Engineer: The target is a possible phosphohistidine phosphatase from Pasteurellaceae: MNIWIMRHGEAGFNAATDSERPLTENGRKTAYKQGQWLAKRFLEQSIVPDKVIVSPYLRAQQTFEALNEGMQAVDFKRNLVNSSIEIWEGVTPGGDPENVKNYLDFLREEGAKNILIISHLPLVYDLVVSLTQHQDSVHFYPAVIAEIDWKTDFGKVSAIEYP

The starting binder is a nanobody, numbered sequentially rather than by an antibody scheme: QVQLVESGGGVVQPGRSLRLSCAASGFTFRIFIMGWYRQAPGKQRELVARILDGSPTPNYADSVKGRFTISRDNSKNTMYLQMNSLKPEDTAVYYCAAVALGSTHKMVRHWGQGTQVTVSS

Structure prediction before any mutation:
């Protein structure tokens, strides 16, 4: 199973609650650039994600929107909106990496091969550490994408793209 | 002590509707996923629809999108499958399924006994 783990883009503080903090203009631009990179990556591997899992927080939703726009700019047929998109509270900042790993294992049992996750610190960091059994870690600046090659019991970071 | 009890199956004409129910009881841990699977004669069991706890967006098999609707009533611990515009190809035994943490803190899948849906030509 291949897993792409992305931290949301740069977010502002002009919001009533943390979950409503929107992306900055720079956050949208970097997420867009990351979408272009991801589309090229998927084209090279002839991949379409089986599922996209996105935090319900506004900044993660907006990151997905900008990411998808960037992907369409490279390949207009790569519309993630038609993929199985799942908004999930389990990938909010307070999410438990073991619950995420258990869900990924369940999806793998059902035949899923390629999953994209858009989430937050600290969860994105803790998830990489958990999937790799503490052998790898990734510094997730805003909009960073880590690609994980997750075999039966052991994952490995196979690529990292900085915005 | 975990039980999943399906109801609402039957024989109907093509183009008609049925509503399936699944009552869950005996779970001591959070139910992570609830869903409907079906198995037609001579075929493997396939996913129809599911709800992930904490997700507002259900997942559907392509063959049922736009016709079937899954919903959950947490106050009654009951899941529903509304099946509209039924086709002969929908004829199957329909199974309720739930995924929850077991005593070993691993995900365990639980199955109901199934309810027959027959769409007669």
């Amino acid at each position: 199973m291949n897993i792409w783990i992305m931290r949301h883009g740069e977010a502002g503080f002009n919001a009533a609650t943390d979950s409503e903090r929107p992306l900055t203009e720079n956050g949208r631009k970097t997420a867009y650039k990351q979408g272009q990179w991801l589309a090229k990556r998927f084209l090279e591997q002839s991949i379409v994600p089986d599922k996209v899992i996105v935090s319900p927080y506004l900044r993660a939703q907006q990151t997905f929107e900008a990411l998808n726009e960037g992907m369409q700019a490279v390949d207009f047929k790569r519309n993630l909106v038609n993929s199985s998109i799942e908004i999930w509270e389990g990938v909010t900042p307070g999410g438990d990496p073991e619950n995420v790993k258990n869900y990924l294992d369940f999806l793998r049992e059902e035949g899923a091969k390629n999953i994209l996750i858009i989430s937050h610190l600290p969860l994105v960091y803790d998830l990489v550490v958990s999937l790799t059994q503490h052998q790898d870690s990734v510094h997730f600046y805003p909009a960073v994408i880590a690609e994980i090659d997750w075999k039966t019991d052991f994952g490995k970071v196979s690529a990292i793209e900085y915005p | 002590q975990v039980q999943l009890v399906e109801s609402g199956g039957g024989v109907v004409q093509p183009g008609r509707s049925l509503r399936l129910s699944c009552a869950a009881s005996g779970f001591t841990f959070r139910i992570f996923i609830m869903g409907w699977y079906r198995q037609a004669p001579g075929k493997q069991r396939e996913l129809v629809a599911r709800i992930l706890d904490g997700s507002p967006t259900p997942n559907y098999a392509d063959s049922v999108k736009g016709r079937f609707t899954i919903s959950r009533d947490n106050s009654k611990n009951t899941m529903y499958l509304q099946m509209n515009s039924l086709k002969p190809e929908d004829t199957a035994v329909y199974y309720c399924a739930a995924v929850a943490l077991g005593s070993t803190h691993k995900m365990v899948r639980h199955w109901g006994q199934g309810t027959q849906v027959t769409v007669s030509s």

How does it sit?

Analyst: All structures and binding effects here come from computation, not from laboratory measurement. The binder's CDR2 follows a target strand, hydrogen bonding along E86 to E89, while its L52 lies against target E86, W88 and Y103. CDR1 and CDR3 rest on the target helix bearing N99, N102, Y103 and F106. Binder Y37 and R50 both reach target E110.

Engineer: If I drop the variant with L52→I and H105→G, do I miss a better binder?

Analyst: No, predicted binding declines sharply. Binder L52 nestles against target E86, W88 and Y103, whereas H105 in CDR3 only grazes target N102. The variant cannot be placed reliably. Isoleucine's earlier branching may fit poorly, but glycine could also loosen CDR3.

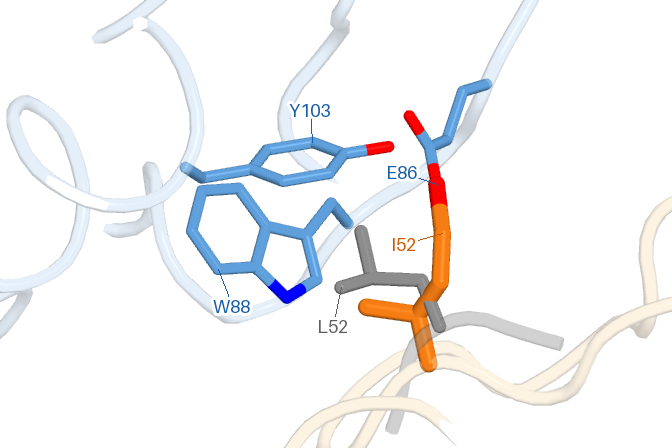
L52→I beside target E86, W88 and Y103, with the old side chain gray, the new one orange and target residues blue. In every panel, a dashed line is a polar contact in that particular model; the description keeps to bonds found in a majority of the models.

Engineer: How would you describe the impact of S55→T on binding?

Analyst: Negative, by prediction. Binder S55 in CDR2 hydrogen bonds to the backbone of target I87. Threonine keeps a hydroxyl but yields no dependable pose, so its extra methyl may crowd the strand.

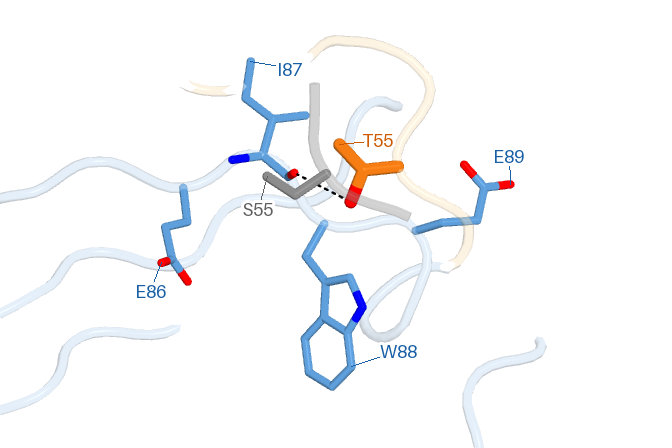
S55→T beside target E86, I87, W88 and E89.

Engineer: I only have budget for improvements. Does L52→V qualify?

Analyst: It doesn't; computed binding goes down. The binder's placement becomes uncertain. Valine is shorter than leucine and branches nearer the backbone, so it may fail to reach the rings of target W88 and Y103.

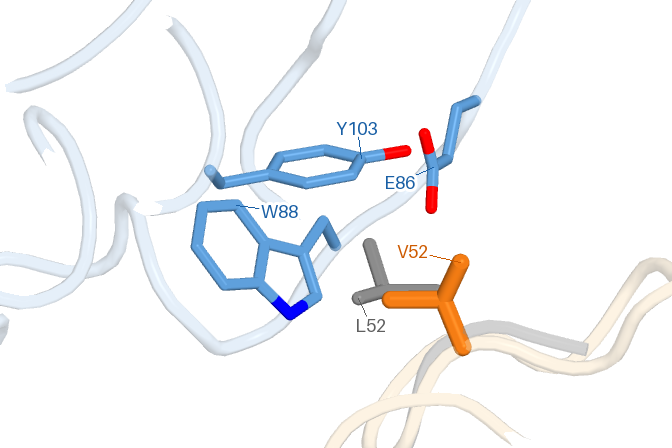
L52→V beside target E86, W88 and Y103.

Engineer: What would you expect S55→H with M107→I to do to binding?

Analyst: I expect them to weaken it greatly. They replace the serine bonded to target I87 and a CDR3 methionine resting on target N102, and no convincing arrangement emerges. Histidine may be too bulky or isoleucine too rigid; their effects aren't separated.

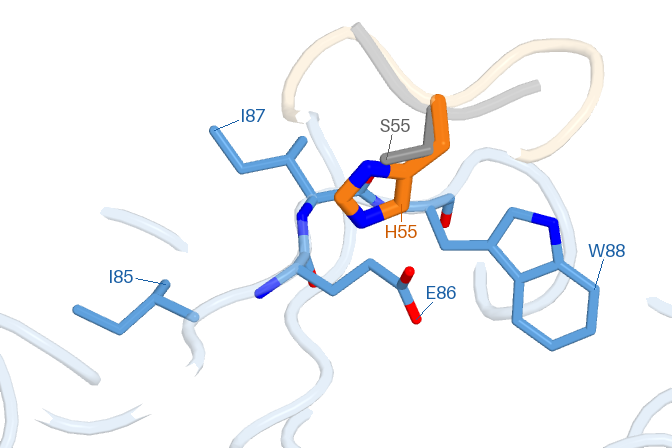
S55→H laid onto the earlier design's pose, with target I85, E86, I87 and W88.

Engineer: True or false: the L101→F variant binds less tightly than the incumbent, still our starting design.

Analyst: False; it is predicted to bind more tightly and becomes the incumbent. In CDR3, leucine only brushes target N102, while phenylalanine's broad ring settles against it. Binder H105 now meets target E98, binder M107 shifts from target N102 to F106, and binder L52 leaves target E86. The benefit may include this resettling.

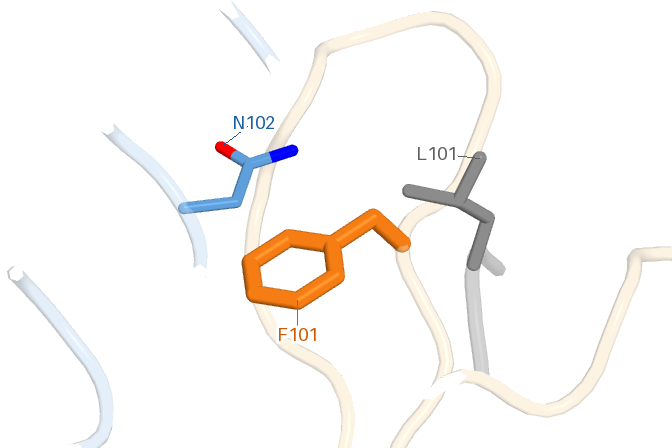
L101→F beside target N102.

Engineer: Does R30→K make the binder stick better?

Analyst: No, modelled binding stays roughly where it was. Neither side chain at this CDR1 position keeps hold of the target, and the incumbent retains arginine.

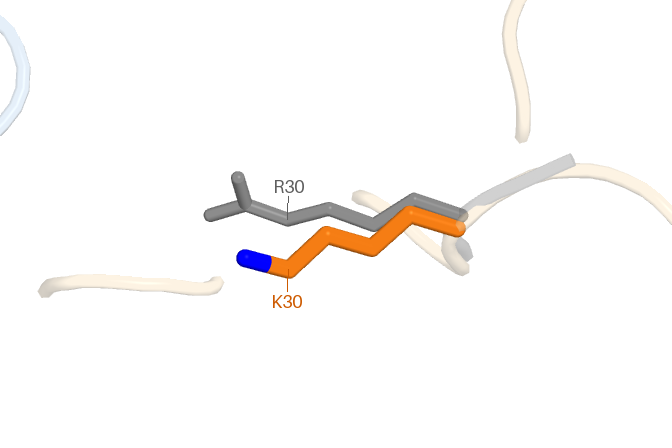
R30→K, with no target residue close enough to draw.

Engineer: Would dropping M107→L mean missing a better binder?

Analyst: No, drop it; predicted binding falls steeply. Binder M107 now lies against target F106 and E109, and leucine gives no trustworthy pose. Both are hydrophobic, so methionine's slender, flexible shape is probably what suits this stretch of helix.

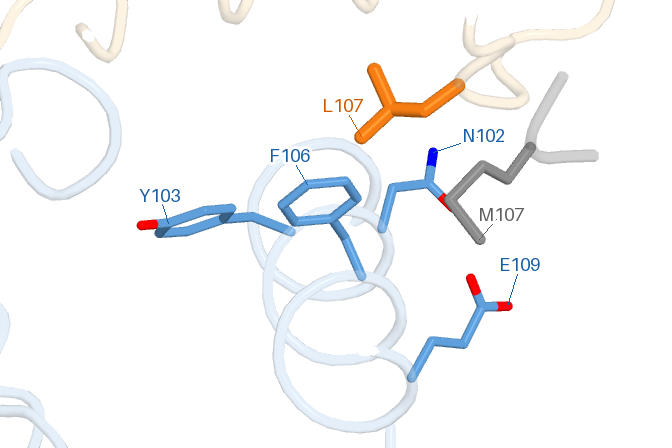
M107→L beside target N102, Y103, F106 and E109.

Engineer: What is the impact of L52→Y together with S55→G?

Analyst: Strongly negative, the predictions say. In the incumbent, L52 touches target W88 and Y103, and S55 hydrogen bonds to target E86 and the I87 backbone. The variant has no settled placement. Tyrosine may overfill the space, while glycine removes the hydroxyl; either could be responsible.

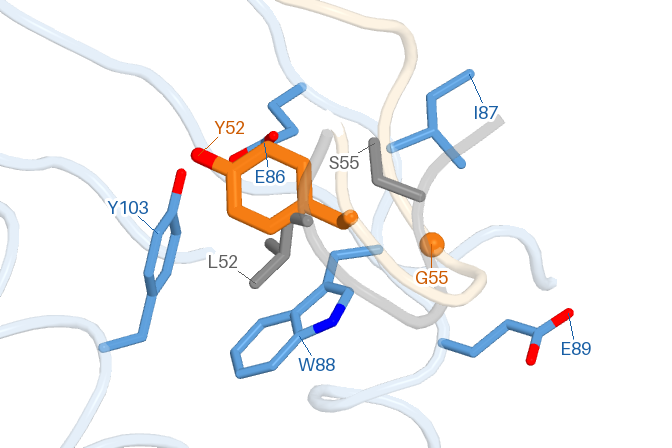
L52→Y and S55→G laid onto the earlier design's pose, with target E86, I87, W88, E89 and Y103.

Engineer: My budget covers only tighter binders. Does F101→T with H105→N qualify?

Analyst: It doesn't; expected binding goes down. Binder F101 and H105 lean on target N102 and E98 respectively, whereas their smaller replacements merely skim the helix. Binder M107 regains target N102, but binder N59 loses its hydrogen bond to target K51. Losing the phenyl ring is a plausible cause, though it isn't isolated.

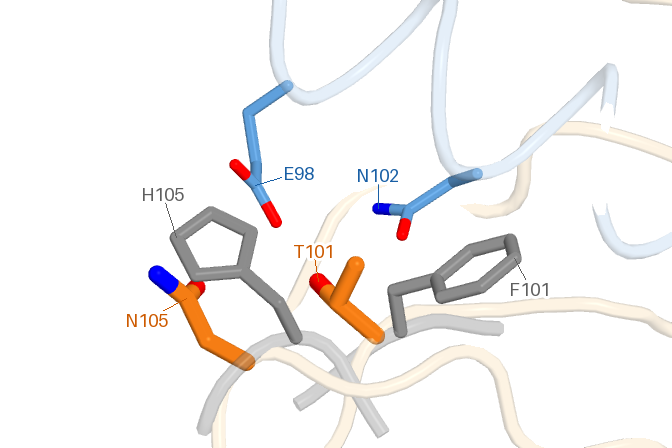
H105→N and F101→T beside target E98 and N102.

Engineer: What would you expect from R50→Y with H105→N, if anything?

Analyst: Much stronger predicted binding, so both enter the incumbent. Binder R50 in CDR2 forms a salt bridge with target E110 but sits near the likewise positive K51. Tyrosine gives up that bridge, removes the likely repulsion, lies against target Y103 and F106, and hydrogen bonds to Y103.

Binder N105 replaces histidine's packing against target E98 with a hydrogen bond. Binder F32, Y37 and L47 also gain packing against target N102, E110 and F106 respectively. Neither substitution earns sole credit, although N105 appears in both a loss and a gain, suggesting that its companion matters.

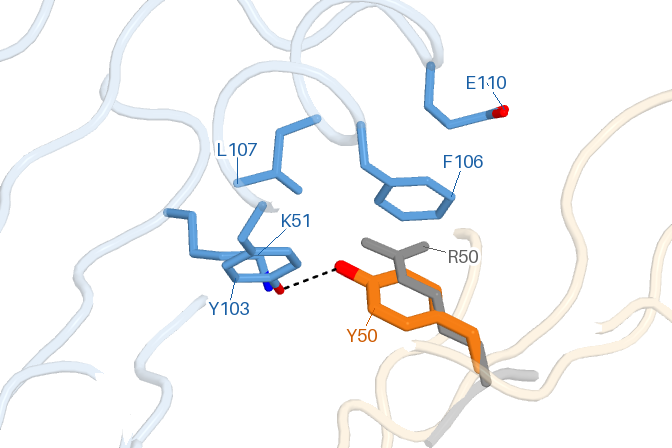
R50→Y beside target K51, Y103, F106, L107 and E110.

Engineer: True or false: M34→S with P56→L binds less tightly than the incumbent.

Analyst: False; computed binding is tighter, and both carry forward. Binder P56 in CDR2 hardly reaches target I87, while leucine rests against it and adds a hydrogen bond between their backbones. Proline lacks a backbone NH, so replacing it plausibly improves strand pairing. Binder T57 also gains packing with target E86 and a bond to the I87 backbone. Position 34 in CDR1 makes no lasting contact either way, though an indirect contribution remains possible.

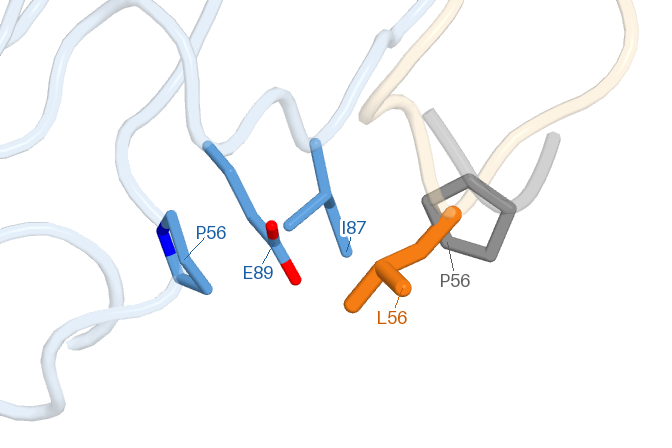
Binder P56→L beside the target's own P56, I87 and E89.

Engineer: In your view, does S55→N make it stick better?

Analyst: No, it makes predicted binding worse. Asparagine still bonds to target E86 but loses serine's bond to the I87 backbone, and binder T57 loses its hold on both. This position seems to need a very small hydrogen bonding side chain.

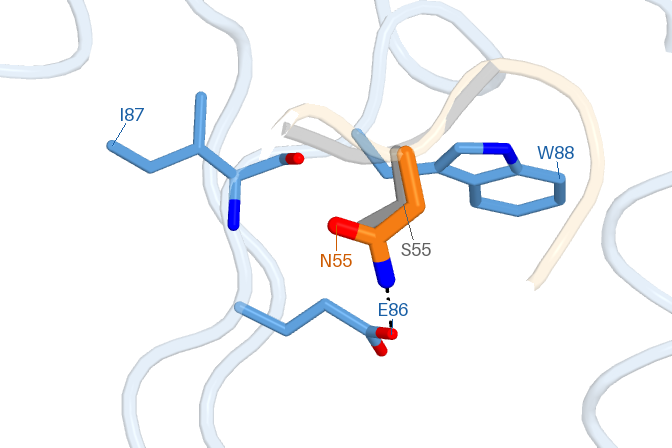
S55→N beside target E86, I87 and W88.

Engineer: If I leave out Y50→F, am I missing a better binder?

Analyst: No, it is predicted to bind about the same, and tyrosine stays. Phenylalanine loses the hydrogen bond to target Y103 but still lies against Y103 and F106. That suggests the ring matters more than the hydroxyl.

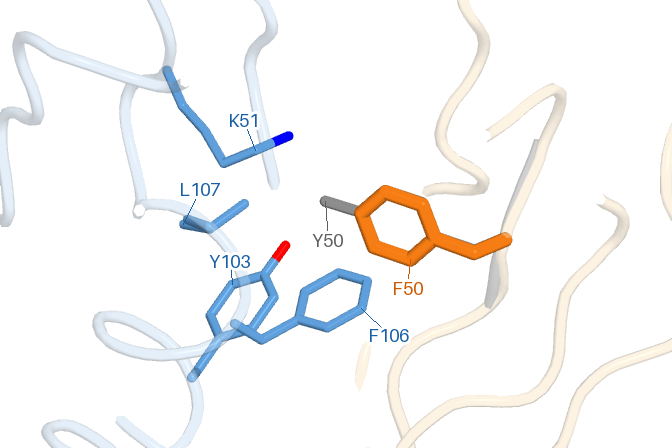
Y50→F beside target K51, Y103, F106 and L107.

Engineer: How would you describe the impact of D53→S with R109→A?

Analyst: Negative, as modelled. Binder 53 in CDR2 keeps its backbone hydrogen bond to target W88. In CDR3, alanine forfeits arginine's salt bridges to target E109 and E110 and its contact with F106. Binder V99 also leaves target F106, and binder N105 loses its bonds to target E98 and N102, although binder M107 picks up N102. The missing arginine is the likelier cause, but is not tried alone.

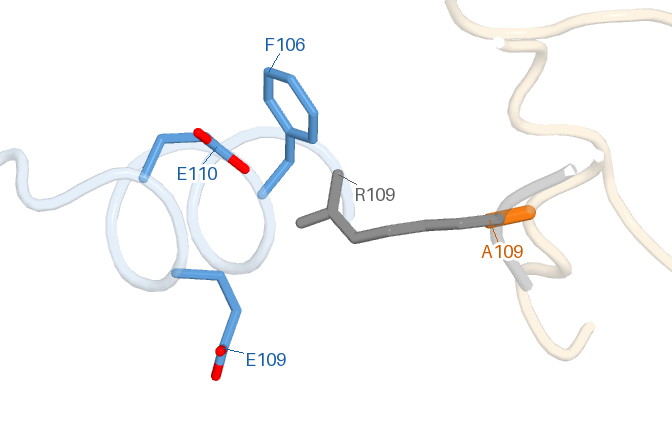
Binder R109→A beside target F106, E109 and E110.

Engineer: Does R30→S with Y50→R qualify for a budget reserved for improvements?

Analyst: It doesn't; predicted binding drops. Binder 30 loses only a glancing touch on target N99. Arginine at 50 restores the salt bridge to target E110 but abandons Y103, while the binder's framework residues Y37 and L47 let go of target E110 and F106 respectively. An aromatic ring appears more useful here than that charge pair, with the caveat that two positions change.

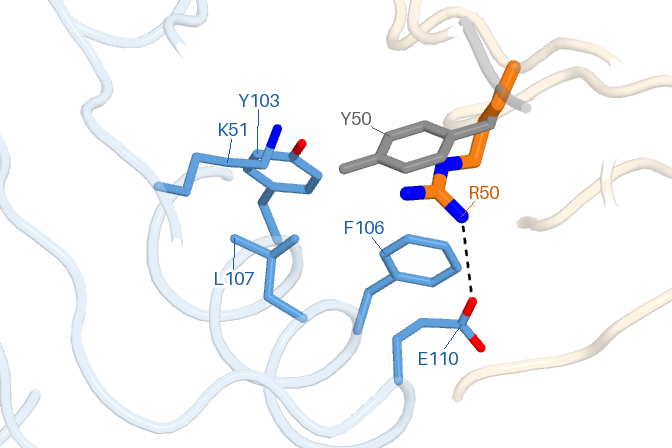
Y50→R beside target K51, Y103, F106, L107 and E110.

Engineer: What should L52→R with L56→I do to binding strength?

Analyst: Weaken it greatly, according to the prediction. Binder R52 gains a salt bridge with target E86 and still touches W88 and Y103, while binder I56 preserves leucine's contacts with target I87. However, binder F32 loses target W88, binder S55 its bond to target I87, and binder T57 its packing against target E86. Accommodating a long, charged side chain may displace these neighbours, though isoleucine could contribute.

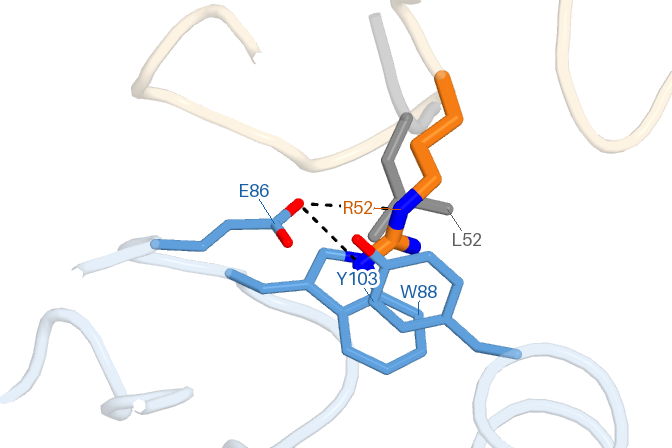
L52→R beside target E86, W88 and Y103.

Engineer: True or false: R30→Q with R109→K binds less tightly than the incumbent.

Analyst: False; computed binding is roughly equal, and the incumbent stands. Binder 30 gives up its faint contact with target N99. Lysine at 109 loses target F106 but keeps the salt bridges to E109 and E110, suggesting that positive charge is the main requirement.

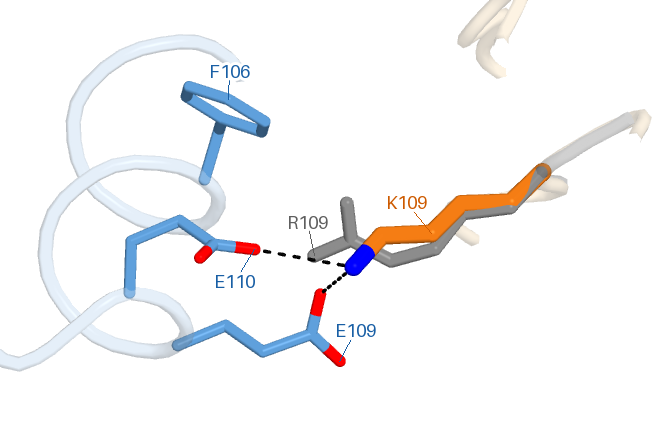
Binder R109→K beside target F106, E109 and E110.

Engineer: Which design comes out best overall?

Analyst: The one carrying M34→S, R50→Y, P56→L, L101→F and H105→N. It has a confidently modelled interface and is predicted to bind far better than the start: QVQLVESGGGVVQPGRSLRLSCAASGFTFRIFISGWYRQAPGKQRELVAYILDGSLTPNYADSVKGRFTISRDNSKNTMYLQMNSLKPEDTAVYYCAAVAFGSTNKMVRHWGQGTQVTVSS

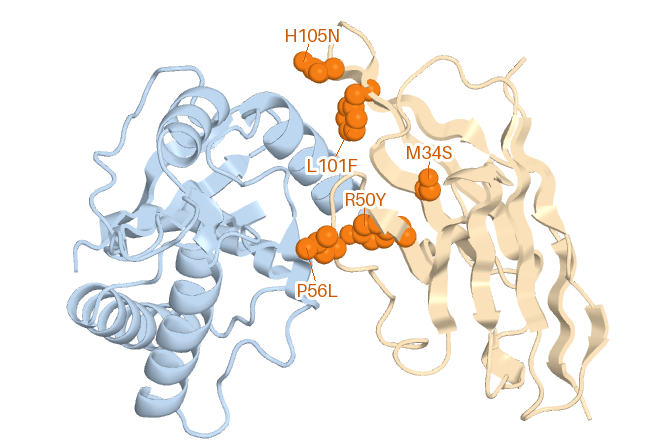
The whole final complex, target pale blue and binder pale orange, with side chains that differ from the start as orange spheres.

Engineer: What does this target want from a binder?

Analyst: Along the target strand, the predictions favor a closely fitted CDR2: leucine at 52 against target W88 and Y103, serine at 55 bonding to target E86 and I87, and a residue such as leucine at 56 whose backbone can pair with I87.

On the helix, they favor tyrosine or phenylalanine at binder 50 against target Y103 and F106, phenylalanine at 101 against target N102, flexible methionine at 107, and arginine or lysine at 109 facing target E109 and E110. Binder N105 supplies hydrogen bonds, though its separate value is unknown, and position 30 appears tolerant.

They argue against arginine at binder 50 near target K51, and against assuming that similar side chains are interchangeable: valine at 52, threonine at 55 and leucine at 107 each weaken predicted binding on their own.